Biochemist: Which surface of the target does this nanobody cover?

Structural biologist: It is modelled against a largely helical patch of Saccharomyces cerevisiae RAM2, the alpha subunit of protein farnesyltransferase and geranylgeranyltransferase type-1. Every structure and outcome here is computed, and none is measured.

Biochemist: The target sequence is: MEEYDYSDVKPLPIETDLQDELCRIMYTEDYKRLMGLARALISLNELSPRALQLTAEIIDVAPAFYTIWNYRFNIVRHMMSESEDTVLYLNKELDWLDEVTLNNPKNYQIWSYRQSLLKLHPSPSFKRELPILKLMIDDDSKNYHVWSYRKWCCLFFSDFQHELAYASDLIETDIYNNSAWTHRMFYWVNAKDVISKVELADELQFIMDKIQLVPQNISPWTYLRGFQELFHDRLQWDSKVVDFATTFIGDVLSLPIGSPEDLPEIESSYALEFLAYHWGADPCTRDNAVKAYSLLAIKYDPIRKNLWHHKINNLN

The starting nanobody is: QVQLVESGGGMVQPGGSLRLSCAASGFIFSVYAMSWVRRAPGKGPEWVSTISGSGGSTSYADSVKGRFTISRDNAKNTLYLQMNSLKPEDTALYYCARDLTTYYDSSGSEFDYWGQGTQVTVSS

The two are predicted to dock like this:
Amino acid sequence: MEEYDYSDVKPLPIETDLQDELCRIMYTEDYKRLMGLARALISLNELSPRALQLTAEIIDVAPAFYTIWNYRFNIVRHMMSESEDTVLYLNKELDWLDEVTLNNPKNYQIWSYRQSLLKLHPSPSFKRELPILKLMIDDDSKNYHVWSYRKWCCLFFSDFQHELAYASDLIETDIYNNSAWTHRMFYWVNAKDVISKVELADELQFIMDKIQLVPQNISPWTYLRGFQELFHDRLQWDSKVVDFATTFIGDVLSLPIGSPEDLPEIESSYALEFLAYHWGADPCTRDNAVKAYSLLAIKYDPIRKNLWHHKINNLN
Amino acid sequence: QVQLVESGGGMVQPGGSLRLSCAASGFIFSVYAMSWVRRAPGKGPEWVSTISGSGGSTSYADSVKGRFTISRDNAKNTLYLQMNSLKPEDTALYYCARDLTTYYDSSGSEFDYWGQGTQVTVSS
């Protein structure tokens, strides 16, 4: 813990303090002093070790204030230019930021600052980012900010080498993890200019295998629909996916639409939704789509019945 | 500040044993793979062993398999190397290194921080 002397600095007062009541309670005289010192040092354009430490103290108590992060970045940029080993200096800043990240896992400014550090870094490394990314995803496998940062890293480094396998492992661990399914799509959209027919066939098989394991899981059905929509000109899956989806609904489309009590159970309402969406895209199959949406409204997903009625109306 | 401090080296006769320790500080120890690397007199660095962050996966150079055991205690932030059946060829300066290798990385080891090293001398 470094202790610095600020006796030569006259803190500048806050002109307006419109913080919420909880933040005001937390930030009594110590907060006012820290912010006053920060405003004074910013106005002096002081880029010094004591200013760096002051920003760390402020981030610890108030991590949401952009101005303090921007000031810290300016200090780091200045001090690294005077350093004999720029790479080591920035790696130390990234190690400090890892600790701040643990204490503030939902703060988007941490990840924005991390991007800025990597852009400044003379020799950035995706490998060096992987330990903190693994830690944060292991802690919360659905943390939107961490996934967004990983996607940014893939694009920044132009490196997707491990992303398909990583998404596969997370889906194997938790087949319901929608963030892992979304990242798998991110891979296919961004990693390759050309996707081979073998790759597409293998992907369909992967999707069907995961649906077969848990047919009432929305994530792979939504993924299948999205994949089909993005790559439909290169896919000849139509009859295969229709035949596959039909196995999860039995004969329900052959039955008259009556009372919910007269309709059988099905293995997946999402299969029925997928078929309705598929058939709704072609006027020749529109009547099949209307029936599928009607069955969803009546029995298989009545909580969303207004959505299904809306879909039916849009087909007309 | 990342710090890696090795200890436990010394002189030992062939066939003897030593246990090396590496005290780690300044980073989240449990998320990083850790490695032992050695430098024999007049030779370049030689990778010895790697252990995953959790401790669940280990690997060894062929020259030390069956004789050396890598382990870690994440509660104490400490890496270990148990060296048995020591040979004169094992004489080297032994370094603790923070390894950036991940579960999904097939490109080999990359080390970003090293300790000062601890000397192991096996003399007949």
């Amino acid at each position: 813990m470094e202790e610095y002397d600020y006796s030569d600095v006259k803190p500048l007062p806050i002109e307006t303090d419109l913080q919420d009541e909880l933040c005001r309670i937390m930030y009594t005289e110590d907060y006012k002093r820290l912010m006053g010192l920060a405003r004074a040092l910013i106005s002096l354009n002081e880029l010094s070790p004591r200013a760096l430490q002051l920003t760390a103290e402020i981030i610890d108590v108030a991590p949401a204030f952009y101005t303090i992060w921007n000031y810290r970045f300016n200090i780091v940029r200045h001090m690294m230019s005077e350093s004999e080993d720029t790479v080591l200096y920035l790696n130390k800043e990234l190690d400090w930021l890892d600790e701040v990240t643990l204490n503030n896992p939902k703060n988007y400014q941490i990840w924005s600052y991390r991007q800025s550090l990597l852009k400044l870094h003379p020799s950035p490394s995706f490998k060096r980012e992987l330990p903190i990314l693994k830690l944060m995803i292991d802690d919360d496998s659905k943390n939107y900010h961490v996934w967004s940062y990983r996607k940014w890293c893939c694009l920044f480094f132009s490196d997707f080498q491990h992303e398909l396998a990583y998404a596969s492992d997370l889906i194997e661990t938790d087949i319901y993890n929608n963030s892992a399914w979304t990242h798998r799509m991110f891979y296919w959209v961004n990693a390759k200019d050309v996707i081979s027919k073998v790759e597409l066939a293998d992907e369909l098989q992967f999707i069907m295998d995961k649906i077969q394991l848990v047919p009432q899981n929305i994530s792979p059905w939504t993924y299948l629909r999205g994949f089909q929509e993005l790559f439909h000109d290169r896919l000849q899956w139509d009859s295969k996916v229709v035949d596959f989806a039909t196995t999860f609904i039995g004969d329900v489309l052959s039955l008259p639409i009556g009372s919910p009590e007269d309709l059988p159970e099905i293995e997946s309402s999402y299969a029925l939704e997928f078929l309705a969406y598929h058939w709704g895209a072609d006027p020749c199959t529109r009547d099949n789509a209307v029936k599928a949406y009607s069955l969803l409204a009546i029995k298989y997903d009545p909580i969303r019945k207004n959505l299904w009625h809306h879909k039916i109306n849009n087909l007309n | 500040q990342v710090q890696l401090v090795e200890s436990g080296g010394g002189m030992v006769q062939p066939g003897g044993s030593l246990r090396l320790s590496c005290a780690a500080s300044g980073f989240i120890f449990s998320v990083y793979a850790m490695s032992w690397v050695r430098r024999a007199p007049g030779k370049g660095p030689e990778w010895v062993s790697t252990i995953s962050g959790s401790g669940g996966s280990t690997s060894y150079a062929d020259s030390v398999k069956g004789r050396f055991t890598i382990s870690r205690d994440n509660a104490k932030n400490t890496l270990y190397l148990q060296m048995n059946s020591l040979k004169p060829e094992d004489t080297a300066l032994y370094y603790c290194a923070r390894d950036l290798t991940t579960y999904y990385d097939s490109s080999g080891s990359e080390f970003d921080y090293w300790g000062q090293g601890t000397q192991v001398t096996v003399s007949s």

Numbering runs sequentially along each chain, without an antibody scheme. If we introduce Val31→Ile in the binder's CDR1 and Gly53→Arg in CDR2, should we expect improvement?

Structural biologist: No, expect an equally poor binder, although this candidate does become the parent, the design that further substitutions build on. Isoleucine adds hydrophobic bulk and arginine a positive charge, but neither design settles into a reliable position on the target, so there are no contacts to compare.

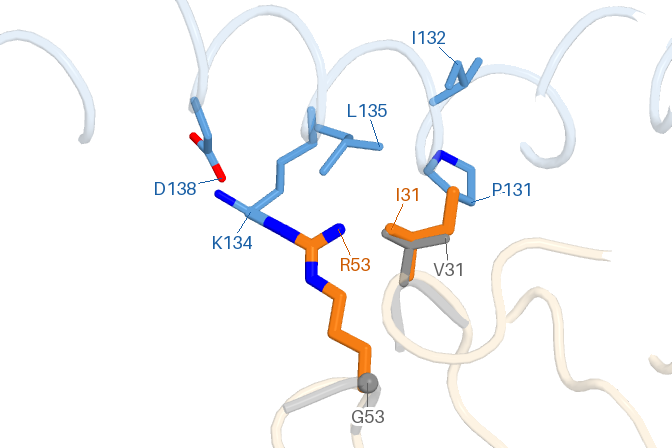
Binder Val31→Ile and Gly53→Arg near target Pro131, Ile132, Lys134, Leu135 and Asp138, with old side chains gray, new ones orange and target residues blue. Throughout, dashed lines are the polar contacts of just the one model drawn; only those that persist from model to model count as bonds in the text.

Biochemist: Is the candidate with Arg53→Gly, plus Thr102→Pro and Tyr103→Leu in CDR3, predicted to bind worse than the parent?

Structural biologist: No, they're comparably poor, and the parent stays. Proline restricts the backbone, leucine replaces an aromatic ring and glycine removes a charge, yet the binder's placement remains uncertain.

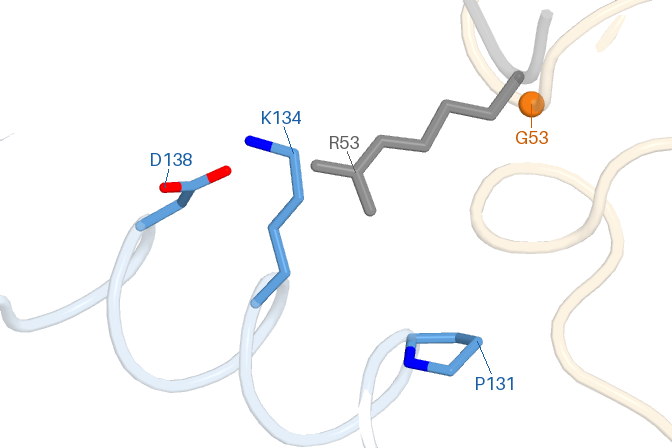
Binder Arg53→Gly with target Pro131, Lys134 and Asp138.

Biochemist: For predicted binding, is Ile31→Leu with Arg53→Gly an upgrade or a downgrade?

Structural biologist: Neither; it's a sideways move. Leucine shifts the side chain's branch point without changing its size. There is still no dependable interface to interpret, and the parent keeps Ile31 and Arg53.

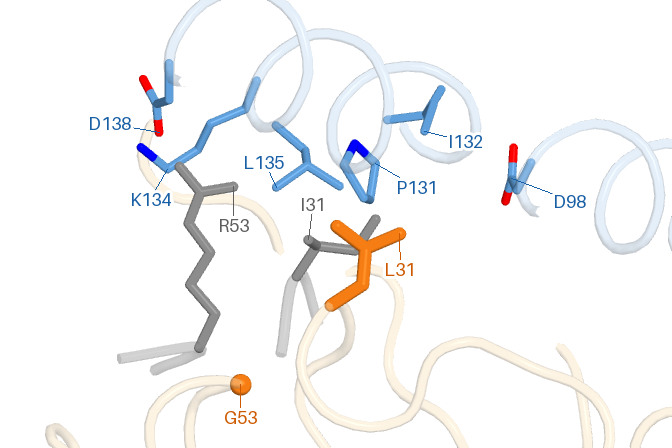
Binder Ile31→Leu and Arg53→Gly with target Asp98, Pro131, Ile132, Lys134, Leu135 and Asp138.

Biochemist: Which direction does the computed affinity move with Arg53→Tyr?

Structural biologist: Upward, and this becomes the parent. The binder now has a defined placement, with its Tyr53 resting against target Lys134. Arginine may be repelled by that lysine, whereas a neutral ring with a polar tip can lie along its hydrocarbon stem. That explanation is an inference, but this lone substitution does earn the credit.

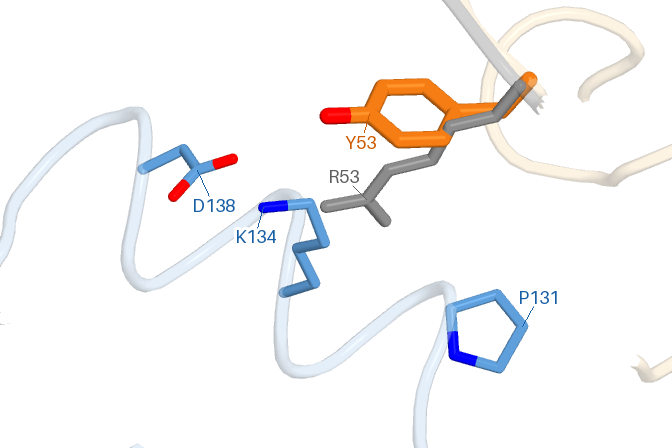
Binder Arg53→Tyr with target Pro131, Lys134 and Asp138.

Biochemist: Does Tyr53→Gly with Thr101→Glu in CDR3 give a predicted gain of affinity?

Structural biologist: No, it reduces predicted affinity. The ring against target Lys134 is gone, and the placement becomes uncertain again. Binder Thr101 has no consistent contact in the parent, but I can't separate the added negative charge from the missing tyrosine.

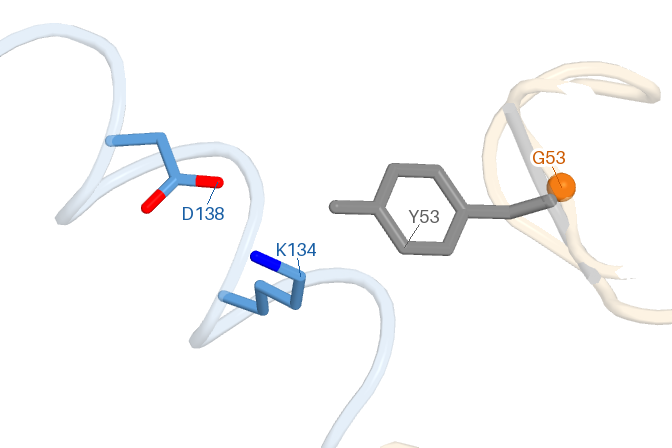
Binder Tyr53→Gly with target Lys134 and Asp138.

Biochemist: If we pair Tyr53→Gly with Phe111→Met in CDR3, should we expect improvement?

Structural biologist: No, expect a slight decline. Binder Phe111 makes no lasting contact with the target, and this candidate cannot be placed reliably. Losing the tyrosine's contact with target Lys134 is a plausible cause, though the more flexible methionine could also alter CDR3.

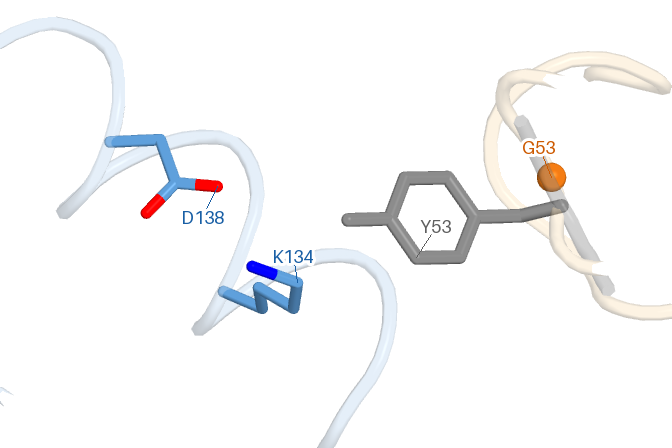
Target Lys134 and Asp138 beside binder Tyr53→Gly.

Biochemist: Is the candidate with Ile28→Leu in CDR1 and Tyr53→Gly modelled as a worse binder than the parent?

Structural biologist: Yes, slightly worse. Leucine touches the same target residues as isoleucine: Asp98, Glu99 and Leu102. Either aliphatic side chain presumably suits the target leucine and the carbon portions of those acids. The visible loss is the contact with target Lys134, which glycine doesn't replace, although neither substitution is isolated.

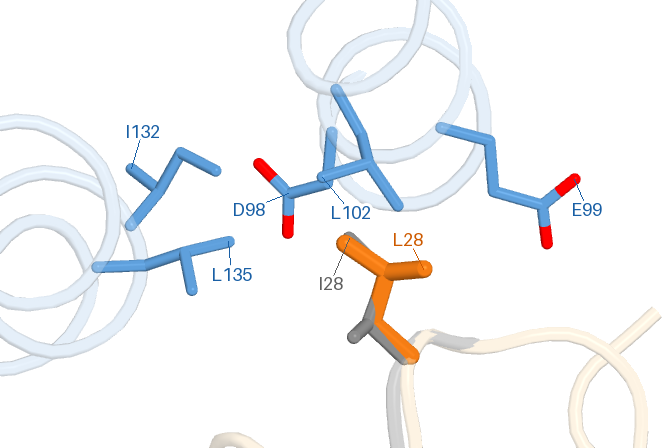
Binder Ile28→Leu with target Asp98, Glu99, Leu102, Ile132 and Leu135.

Biochemist: Is Tyr53→Gly with Thr102→Pro a predicted upgrade or downgrade?

Structural biologist: Neither, so the Tyr53 parent stays. Binder Thr102 lies against target Leu130; proline keeps that contact and also reaches target Lys127. Meanwhile, position 53 lets go of target Lys134, and binder Tyr104 loses its hydrogen bond to target Asp169. The added packing may offset those losses.

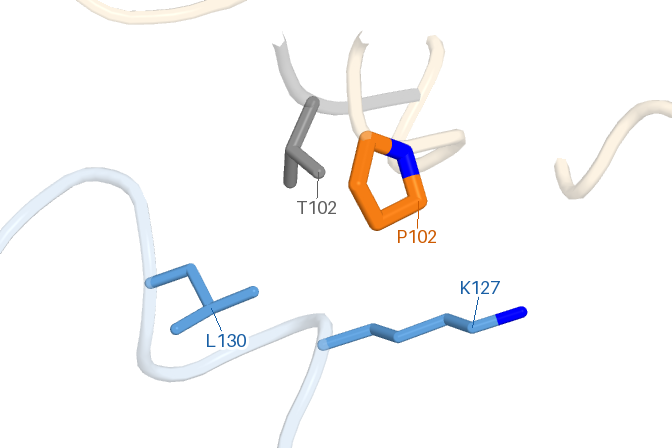
Binder Thr102→Pro with target Lys127 and Leu130.

Biochemist: Which way does predicted affinity move with Ala33→Trp in CDR1 and Tyr53→Gly?

Structural biologist: Slightly upward, giving a new parent with Ile31, Trp33 and Gly53. The contacts don't explain it. Neither alanine nor tryptophan at 33 consistently touches the target, position 53 gives up target Lys134, and binder Tyr32 loses its hydrogen bond to target Asp98. The large ring might brace the binder's own loops, but that is conjecture.

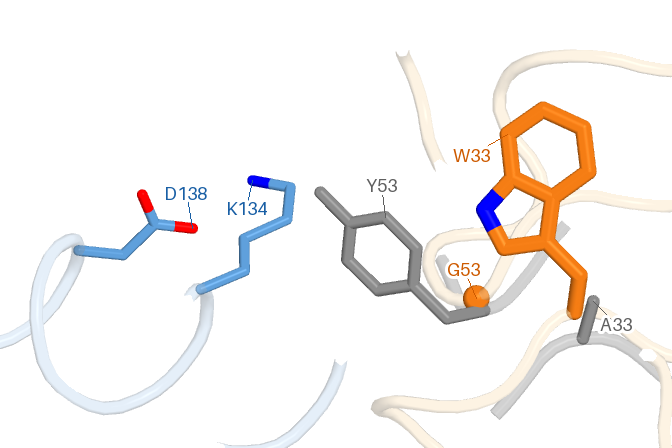
Binder Tyr53→Gly and Ala33→Trp with target Lys134 and Asp138.

Biochemist: Do Trp33→Ala, Thr102→Met and Tyr103→Pro together bring a computed gain of affinity?

Structural biologist: No, it's essentially unchanged, and the parent stays. Methionine preserves the packing against target Leu130. Binder Tyr103 leans on target Lys134, whereas proline only grazes target His162, and neighbouring binder Tyr104 loses its packing with target His162 and Tyr166. In possible compensation, binder Val2 and Phe27 now meet target Asp95, and binder Tyr32 regains its hydrogen bond to target Asp98.

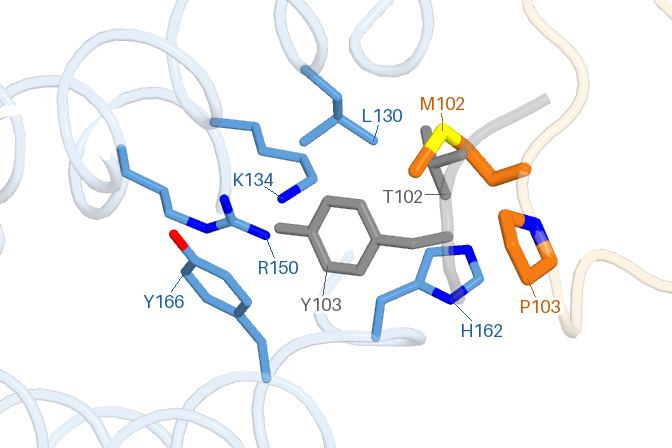
Binder Thr102→Met and Tyr103→Pro with target Leu130, Lys134, Arg150, His162 and Tyr166.

Biochemist: Should we expect improvement from Ile28→Phe with Trp33→Ala?

Structural biologist: No, expect a large decline. The parent's Ile28 nestles against target Asp98, Glu99 and Leu102, while this candidate has no trustworthy placement. Since leucine keeps those contacts, the site may accept a medium aliphatic group but struggle with a rigid, larger ring. Removing the tryptophan may contribute too.

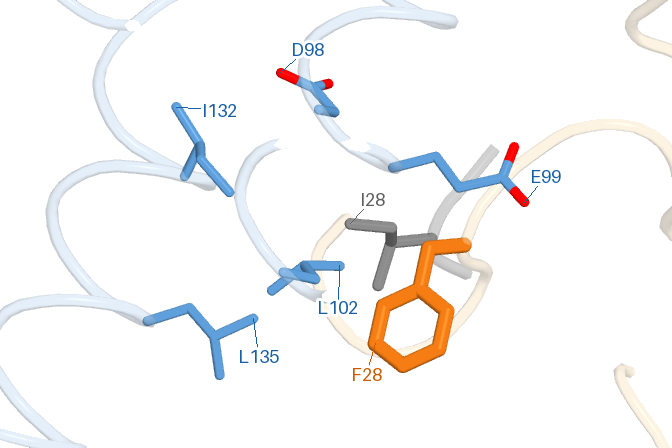
Binder Ile28→Phe with target Asp98, Glu99, Leu102, Ile132 and Leu135.

Biochemist: Is the candidate with Trp33→Ala and Gly53→Phe predicted to bind worse than the parent?

Structural biologist: Yes, worse. Neither replaced residue has a persistent target contact, yet the placement becomes unreliable, so contacts offer no explanation. This candidate differs from the earlier Tyr53 parent only by a hydroxyl group, which suggests that an aromatic ring alone isn't enough there.

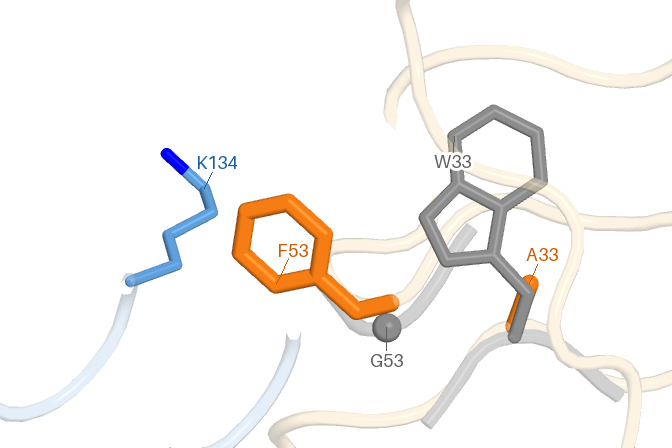
Binder Gly53→Phe and Trp33→Ala with target Lys134.

Biochemist: For modelled binding, is Trp33→Ala with Ser109→Pro in CDR3 an upgrade or a downgrade?

Structural biologist: Probably a downgrade, so the parent stays. Binder Ser109 doesn't steadily engage the target, and the candidate's position is unresolved. Proline could constrain CDR3 unfavorably, or the missing tryptophan could matter.

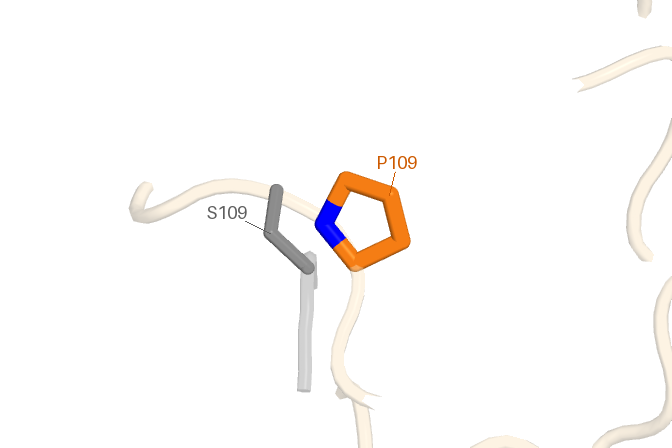
Binder Ser109→Pro, with no target residue near enough to draw.

Biochemist: Where does predicted affinity go with Trp33→Ala and Tyr103→Leu?

Structural biologist: It stays about level, and the parent is retained. Leucine doesn't maintain the tyrosine's contact with target Lys134. However, binder Tyr32 recovers its hydrogen bond to target Asp98, and binder Asp105 gains packing against target Lys127, which may balance the loss.

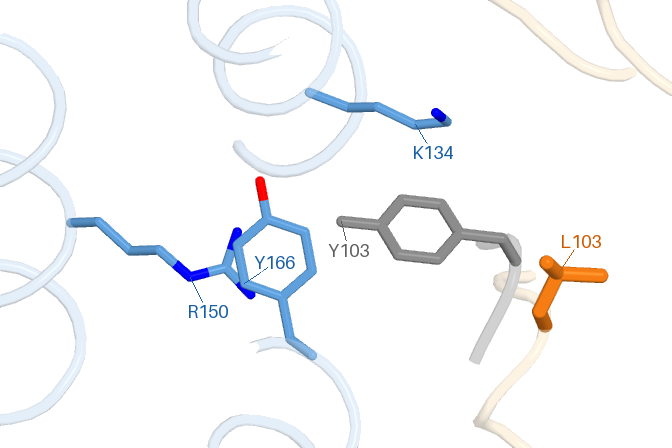
Binder Tyr103→Leu with target Lys134, Arg150 and Tyr166.

Biochemist: Which design comes out best overall?

Structural biologist: The one carrying Val31→Ile and Ala33→Trp, with position 53 back at glycine. It is predicted to be far better than the start, although its modelled interface remains weak.

Its sequence is: QVQLVESGGGMVQPGGSLRLSCAASGFIFSIYWMSWVRRAPGKGPEWVSTISGSGGSTSYADSVKGRFTISRDNAKNTLYLQMNSLKPEDTALYYCARDLTTYYDSSGSEFDYWGQGTQVTVSS

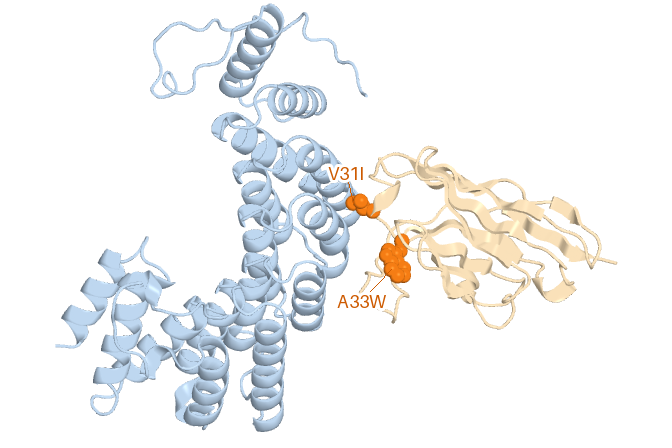
The whole final complex, with the target pale blue, the binder pale orange and the Val31→Ile and Ala33→Trp side chains as orange spheres.

Biochemist: What does this target want from a binder?

Structural biologist: The predictions favor medium aliphatic side chains in CDR1: Ile28 against target Asp98, Glu99 and Leu102, and Ile31 against target Pro131, Ile132 and Leu135. In CDR3, Tyr104 lies across target His162, Ala165, Tyr166 and Asp169, with hydrogen bonds to the histidine and aspartate.

Complementary charges complete the modelled interface. Binder Asp105 and Glu110 pair with target Lys127, binder Asp112 with target Arg128, and binder Arg98 with target Asp95, though it also sits near the like-charged Arg128. These charged binder positions and Tyr104 are never varied, so their importance is inferred from contacts alone.

Binder position 102 reaches target Leu130 as threonine, proline or methionine, and Tyr103 appears replaceable when other contacts compensate. The predictions favor either Tyr53 with Ala33 or, slightly more, Trp33 with Gly53. With alanine at 33, they argue against arginine or phenylalanine at 53, probably proline at 109, and especially phenylalanine at 28, though those last two are only seen alongside another substitution.